# Nanobody mutations against a KTSC domain-containing protein

Target, a KTSC domain-containing protein from Pseudomonadota: MTVNIAMEAVNSSQIHSIGHDAATNTLAIRFKQRGEPAALYHYQNVTADDFAAFKGAESIGSHFGRCFKADTERFPFQRINEEKTEE

Starting nanobody: QVQLVESGGGLVQAGGSLRLSCAASGFTFEILAMHWYRQAPGKEREWVAAIMVDVGYTHYADSVKGRFTISRDNAKNTVYLQMNSLKPEDTAVYYCNVVVEKAPFENEHYWGQGTQVTVSA

Predicted starting complex, target first:
């Protein structure tokens, strides 16, 4: 079951928007692809303090790369399947 | 059967270029991220570059930023590391690391065998 997280747009060349759910310590990141919003990812074990540091960072994209992207033991992640409900 | 095959290493003079490849096959789960690491003799393994392969997010270690470029072809089973302006300090075995999602929040890493890069003065 996927937690629904409110997203906030950010100023970044590679990241469109971010969000956080304090109840589940879940970080949400929507990436950009070719300048457009693209896949949504969730990262576990991201505290409200971690998110505040991320949100306040000088560069959102660089902060993500430095802190979250490679450390899957600390911050396991999931790509969120956003199937369209058409027809 | 899962395989990661690195290639493109070799001996090059300082200032030169090399292009490393990492070909992935046999994966039953979608590859979400790929990394390059390197390890010089007597030193700890060092992260070099990352790509989130479906969206194209990239990030680089400060020591290689502006000189190395990580990329992926359209088939998404091969990633590259274009290494320009090589320095003797770049001499190392370079490893490909692949991250898959086996289940929600269950990430698994796979490592290649490594390819030797030697940069002579």
């Amino acid at each position: 079951m996927t937690v629904n997280i409110a997203m906030e747009a950010v100023n970044s060349s590679q990241i469109h928007s971010i969000g956080h759910d304090a109840a589940t310590n879940t970080l949400a990141i929507r990436f950009k692809q070719r300048g457009e919003p693209a896949a949504l990812y969730h990262y576990q074990n991201v505290t409200a303090d971690d998110f505040a540091a991320f949100k306040g960072a000088e560069s959102i994209g660089s902060h993500f790369g430095r802190c979250f992207k490679a450390d899957t033991e600390r911050f396991p992640f999931q790509r969120i399947n956003e199937e369209k409900t058409e027809e | 059967q899962v395989q990661l095959v690195e290639s493109g290493g070799g001996l090059v003079q300082a200032g030169g270029s090399l292009r490393l490849s990492c070909a992935a096959s046999g994966f039953t789960f979608e590859i979400l991220a790929m990394h390059w690491y390197r390890q010089a003799p007597g030193k700890e393994r060092e992260w070099v570059a990352a790509i989130m392969v479906d969206v194209g997010y990239t990030h680089y270690a400060d020591s290689v930023k502006g000189r190395f470029t990580i990329s992926r072809d359209n088939a998404k089973n091969t990633v590259y590391l274009q290494m320009n302006s090589l320095k003797p300090e770049d001499t190392a075995v370079y490893y490909c690391n692949v991250v898959v999602e086996k289940a929600p929040f269950e990430n698994e890493h796979y490592w290649g065998q490594g390819t030797q890069v030697t940069v002579s003065a």

The site spans target strands carrying Phe31, Tyr41 and Phe77 to Arg79, a helical stretch from Gly61 to Ala70, and loop residues such as Gln14 and Thr72. The binder meets it with all three CDRs and part of its framework. Numbering is sequential along each chain, with no antibody scheme applied.

All structures and binding outcomes here are computed, and none is measured. Each trial is compared with the template, meaning the best design so far.

## Trial 1: Asp54 to Tyr

Asp54 to Tyr is evaluated for its effect on binding, and the prediction is strongly unfavorable. In CDR2, Asp54 forms a salt bridge with target Arg79, hydrogen bonds to Tyr41 and, through its backbone, bonds to Gln33. The variant cannot be placed reliably on the target, so lost charge and added bulk are only plausible causes.

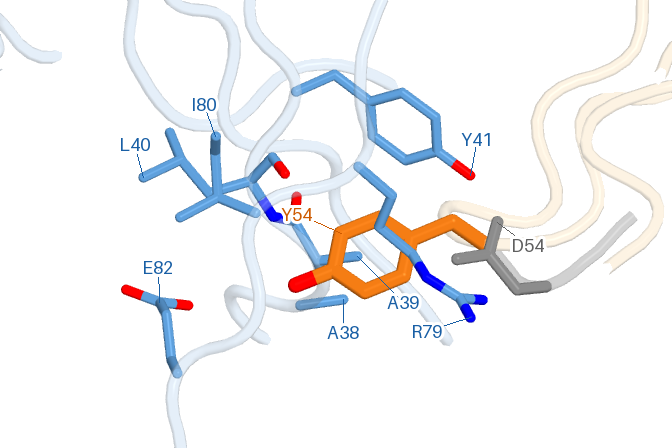
Asp54 to Tyr overlaid on the template pose near target Tyr41 and Arg79, with the old side chain gray, the new one orange and target residues blue. In every panel, a dashed line is a polar contact in that particular model; only those that persist from model to model count as bonds in the text.

## Trial 2: Ala33 to Ser, Asp54 to Glu

The variant with Ala33 to Ser and Asp54 to Glu shows greatly reduced predicted binding. Ala33, in CDR1, has no stable target contact to lose. Glutamate keeps aspartate's charge but is a methylene longer, which may misalign it with target Tyr41 and Arg79. The modelled complex is too uncertain to confirm this.

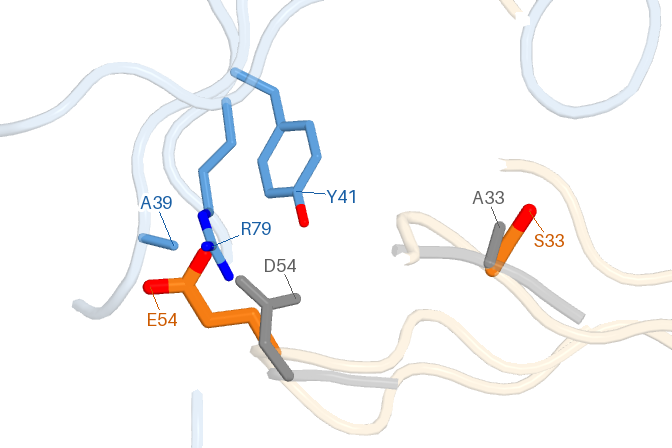
Asp54 to Glu and Ala33 to Ser overlaid on the template pose, with target Ala39, Tyr41 and Arg79.

## Trial 3: Leu32 to Ile, Tyr57 to Phe

Leu32 to Ile with Tyr57 to Phe leaves predicted affinity about as it is. In CDR1, Ile32 keeps target Phe77 and trades Arg79 for Tyr41. In CDR2, Phe57 lacks the hydroxyl that bonds to the target backbone at Gly61 and Gly65, but adds contact with Ile15. Gains and losses may cancel, and the starting design remains the template.

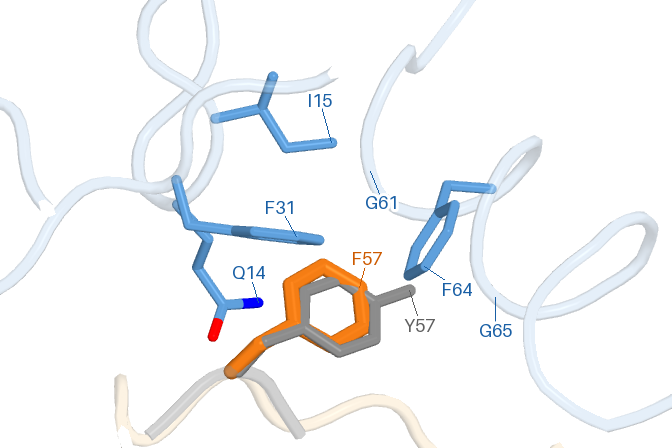
Tyr57 to Phe among target Gln14, Ile15, Phe31, Gly61, Phe64 and Gly65.

## Trial 4: His59 to Val, Val99 to Thr, Glu101 to Gln, Phe105 to Tyr

Predicted binding under His59 to Val, Val99 to Thr, Glu101 to Gln and Phe105 to Tyr is improved. In CDR3, Tyr105 loses target Tyr43 but keeps the ring's other contacts and adds a hydrogen bond to Gln78. Thr99 still rests against target Phe77, and Gln101 still bonds to the backbone of Arg79. In CDR2, Val59 keeps target Gly65 and gives up Ser62.

The new hydrogen bond may help, but no mutation can be credited alone. All four enter the template.

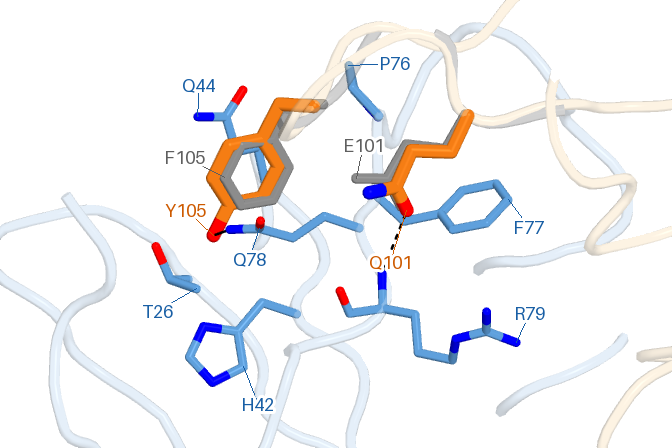
Phe105 to Tyr and Glu101 to Gln beside target His42, Gln44 and Pro76 to Arg79.

## Trial 5: Met52 to Trp

Met52 to Trp is assessed for binding, and the computed call is unfavorable. Met52, in CDR2, lies against target Phe31, Tyr41 and Lys69. Tryptophan exchanges Phe31 for Phe64, and the contacts of binder His35 and Trp47 shift too. A flexible chain probably fits among these aromatic rings better than a rigid indole.

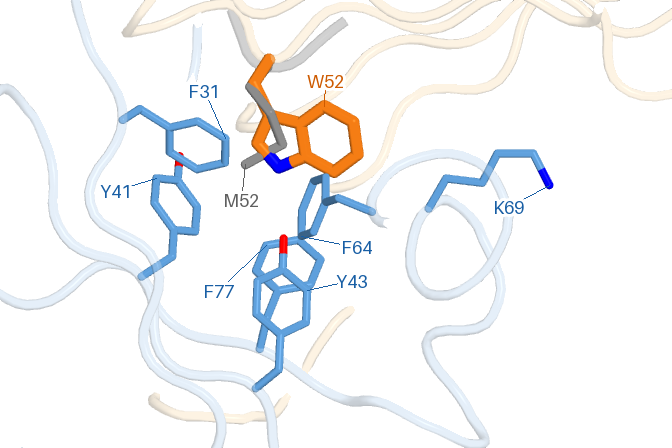
Met52 to Trp with target Phe31, Tyr41, Phe64 and Lys69.

## Trial 6: Val59 to Ile, Asn107 to Trp

The variant with Val59 to Ile and Asn107 to Trp shows much weaker modelled binding. In the template, Val59 touches target Gly65, while Asn107 in CDR3 hydrogen bonds to the backbone of target Phe77. Replacing that small amide with a bulky ring is the more drastic change, but no dependable complex emerges and either mutation could be responsible.

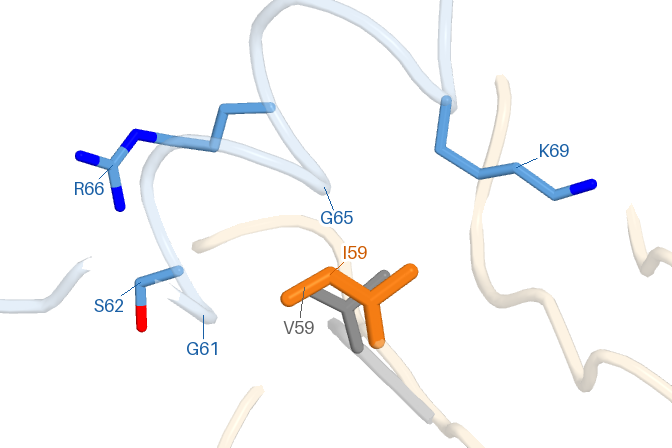
Val59 to Ile beside target Ser62, Gly65, Arg66 and Lys69.

## Trial 7: Glu30 to Gln, Tyr105 to Leu

Glu30 to Gln with Tyr105 to Leu weakens predicted affinity. Neutral Gln30, in CDR1, loses the salt bridge to target Arg79 and only grazes it. Leu105 gives up target His42 and Pro76, along with the hydrogen bond to Gln78. Losing the charge and losing the broad ring could both contribute.

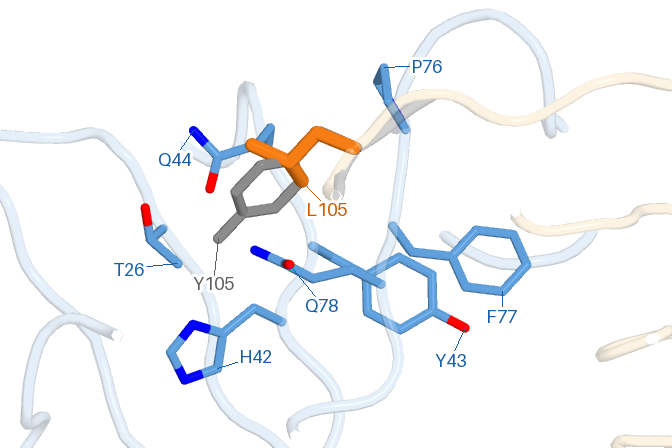
Tyr105 to Leu with target His42, Gln44, Pro76, Phe77 and Gln78.

## Trial 8: Asp54 to Trp, Gln101 to Ser

Computed binding under Asp54 to Trp and Gln101 to Ser is impaired. Trp54 leans on target Arg79, without the salt bridge or the bonds to Gln33 and Tyr41. Ser101 seems too short to hold target Gln78 and the Arg79 backbone. Both positions lose polar contacts, so the cost cannot be assigned to one.

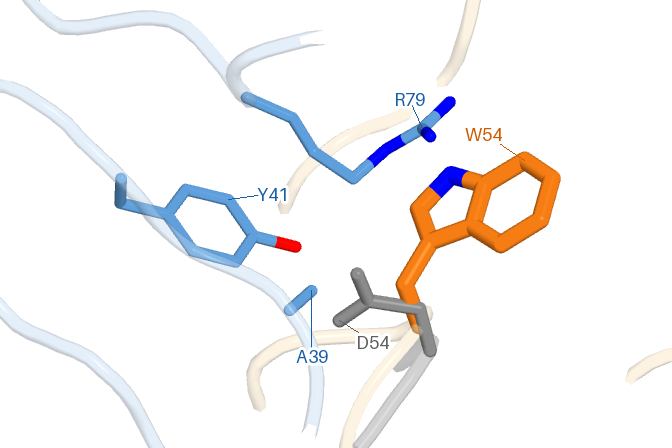
Asp54 to Trp beside target Ala39, Tyr41 and Arg79.

## Trial 9: Tyr57 to Asn, Asn97 to Ile

Tyr57 to Asn and Asn97 to Ile are evaluated together, and the predicted effect on binding is strongly unfavorable. Asn57 hydrogen bonds to target Gln14 and still meets Phe31, but loses the helix at Gly61, Phe64 and Gly65. Binder position 97 makes no lasting target contact either way. The missing ring is the likelier cause, though Ile97 could act within the nanobody.

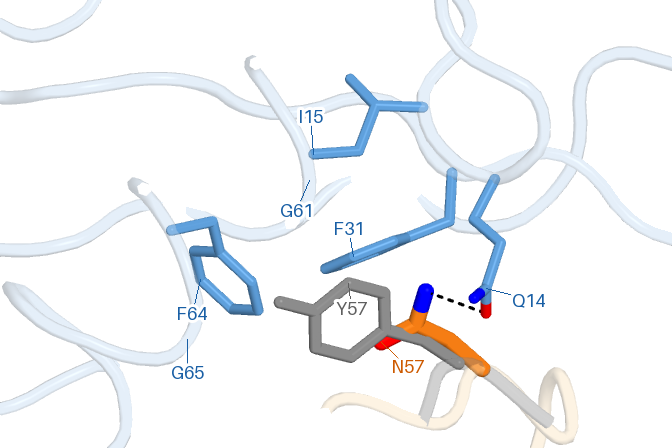
Tyr57 to Asn among target Gln14, Phe31, Gly61, Phe64 and Gly65.

## Trial 10: Asp54 to Asn, Pro104 to Tyr

The variant with Asp54 to Asn and Pro104 to Tyr shows reduced predicted binding. Asn54 resembles aspartate in shape but is uncharged, and retains only simple contact with target Arg79. Pro104, in CDR3, just brushes target Gln78, whereas Tyr104 rests on it and bonds to the backbone of Met1 and Thr2. These gains apparently fail to offset the losses at position 54, although removing proline may also loosen the loop.

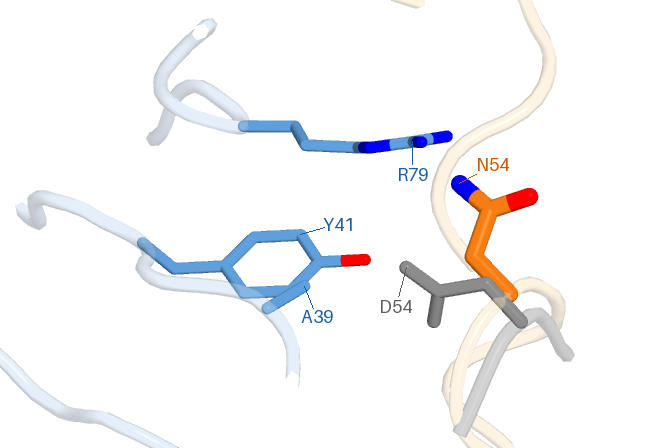
Asp54 to Asn beside target Ala39, Tyr41 and Arg79.

## Trial 11: Tyr57 to Phe

Tyr57 to Phe alone improves predicted affinity. The ring keeps target Gln14, Phe31, Gly61 and Phe64 and gains Ile15, while its bonds to the helix backbone disappear. This largely nonpolar patch may reward hydrophobic fit more than a hydroxyl. The same mutation brings no net gain in trial 3, perhaps because of Ile32 or the earlier template. Phe57 is carried forward.

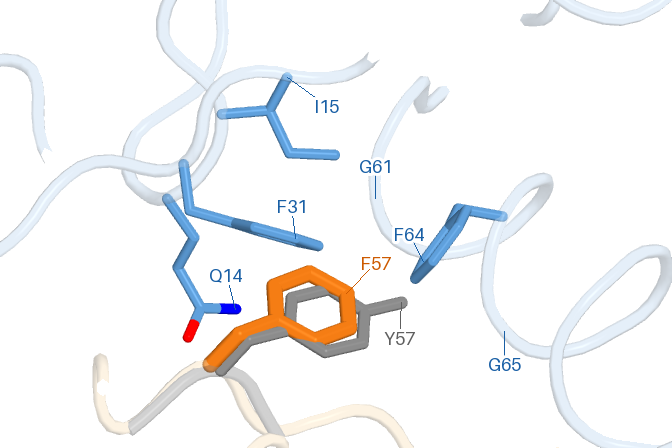
Tyr57 to Phe with target Gln14, Ile15, Phe31, Gly61 and Phe64.

## Trial 12: Ala33 to Ser

Predicted binding under Ala33 to Ser is roughly preserved. Alanine hardly reaches target Lys69 and Phe77. Serine hydrogen bonds to Lys69, but binder Leu32 loses target Arg79, possibly offsetting the gain. The template is unchanged, and this tolerance of serine points to Glu54 as the likely problem in trial 2.

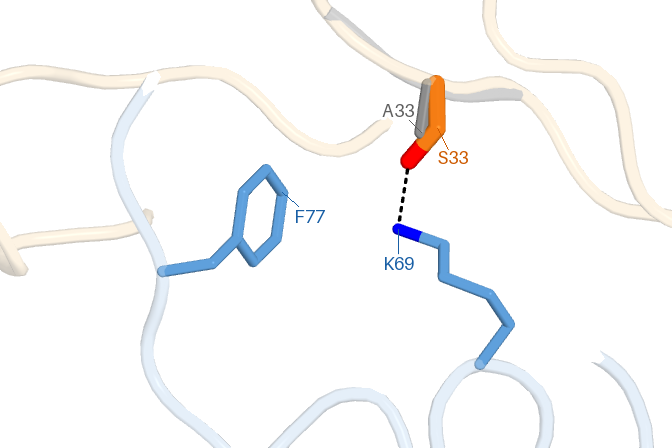
Ala33 to Ser with target Lys69 and Phe77.

## Trial 13: Glu30 to Gln, Tyr105 to Trp

Glu30 to Gln with Tyr105 to Trp is assessed for binding, and the prediction is unfavorable. Trp105 covers the same target residues as tyrosine and adds Tyr43, but lacks the bond to Gln78. Gln30 again forfeits the salt bridge to target Arg79. Both losses also occur in trial 7, so their effects remain entangled.

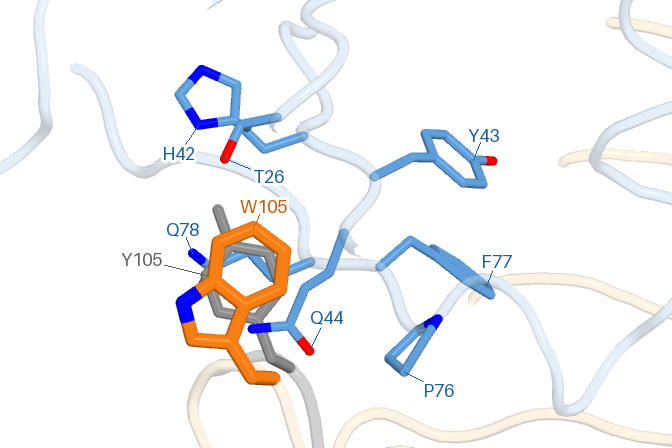
Tyr105 to Trp against target His42 to Gln44 and Pro76 to Gln78.

## Trial 14: Asp54 to Ser, Tyr105 to Trp

The variant with Asp54 to Ser and Tyr105 to Trp shows sharply reduced computed binding. Ser54 keeps a hydrogen bond to target Tyr41 but loses Gln33 and the Arg79 salt bridge. Trp105 gains target Tyr43 while losing Pro76 and the bond to Gln78. The steeper fall than in trial 13 suggests that Ser54 costs more than Gln30.

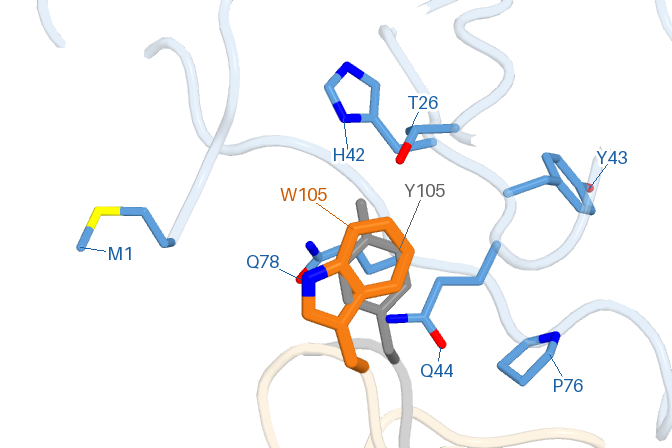
Tyr105 to Trp with target His42, Tyr43, Gln44, Pro76 and Gln78.

## Trial 15: Leu32 to Phe, Asp54 to Gln, Phe57 to Pro, His109 to Phe

Together, Leu32 to Phe, Asp54 to Gln, Phe57 to Pro and His109 to Phe greatly weaken predicted affinity. In the template, Leu32 meets target Phe77 and Arg79, and His109 in CDR3 meets target Thr72 and Glu73. The variant enlarges both side chains and removes the charge at 54 and the aromatic ring at 57. Its placement is too uncertain to show which change matters most.

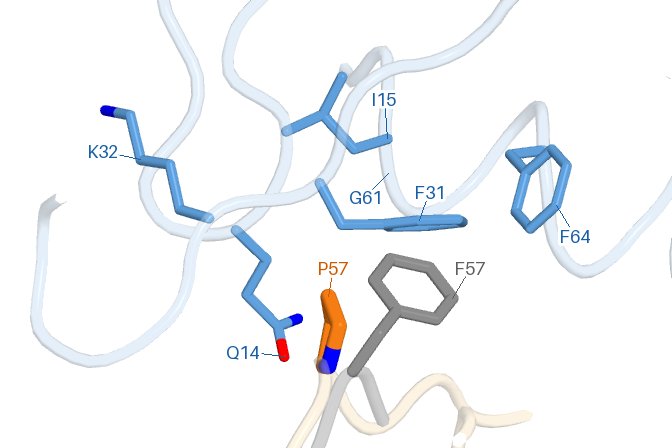
Phe57 to Pro overlaid on the template pose, with target Gln14, Ile15, Phe31 and Phe64.

## Trial 16: Ala33 to Ser, His35 to Leu

Modelled binding under Ala33 to Ser and His35 to Leu is improved. Ser33 again bonds to target Lys69, while Leu35, also in CDR1, stays against that lysine and releases Thr72. Elsewhere, binder Trp47 gains target Arg66, Met52 gains target Phe64, and Tyr105 bonds backbone to backbone with target Phe77.

Leucine may suit the lysine's hydrocarbon stem while serine meets its charged tip. Since serine alone changes little, the gain seems to need Leu35, by itself or in partnership. Both mutations are kept.

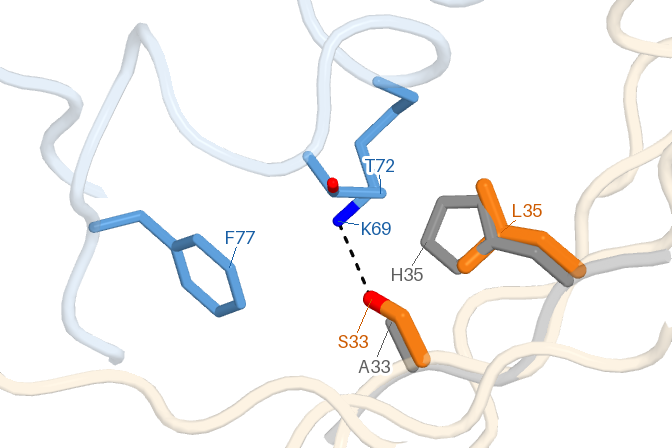
His35 to Leu and Ala33 to Ser with target Lys69, Thr72 and Phe77.

## The resulting design and what the target favors

Best design overall: QVQLVESGGGLVQAGGSLRLSCAASGFTFEILSMLWYRQAPGKEREWVAAIMVDVGFTVYADSVKGRFTISRDNAKNTVYLQMNSLKPEDTAVYYCNVTVQKAPYENEHYWGQGTQVTVSA

It carries Ser33, Leu35, Phe57, Val59, Thr99, Gln101 and Tyr105. Its interface is modelled with confidence, and its predicted binding is far better than that of the starting nanobody.

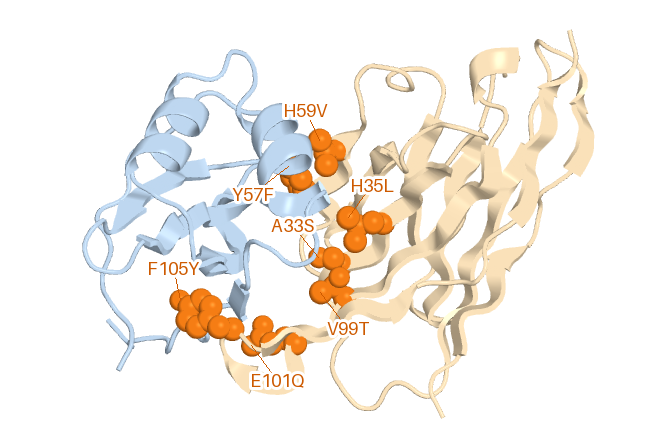
The whole final complex, with the target pale blue, the binder pale orange and side chains that differ from the start as orange spheres.

The predictions favor a short acidic side chain at binder position 54, where aspartate engages target Tyr41 and Arg79, with Glu30 also pairing with that arginine. They favor phenylalanine at 57 and flexible methionine at 52 against the nonpolar patch around target Phe31 and Phe64. Along target Phe77 to Arg79, the preferred designs use Gln101, Tyr105 and Asn107 to combine close packing with hydrogen bonds. Around target Lys69, they pair small polar Ser33 with aliphatic Leu35.

The predictions disfavor every variant that replaces Asp54, as well as tryptophan at 52. Removing the aromatic ring at 57, neutralizing Glu30, shortening Gln101, enlarging Asn107 and putting leucine or tryptophan at 105 also look risky, though each is seen only alongside other mutations.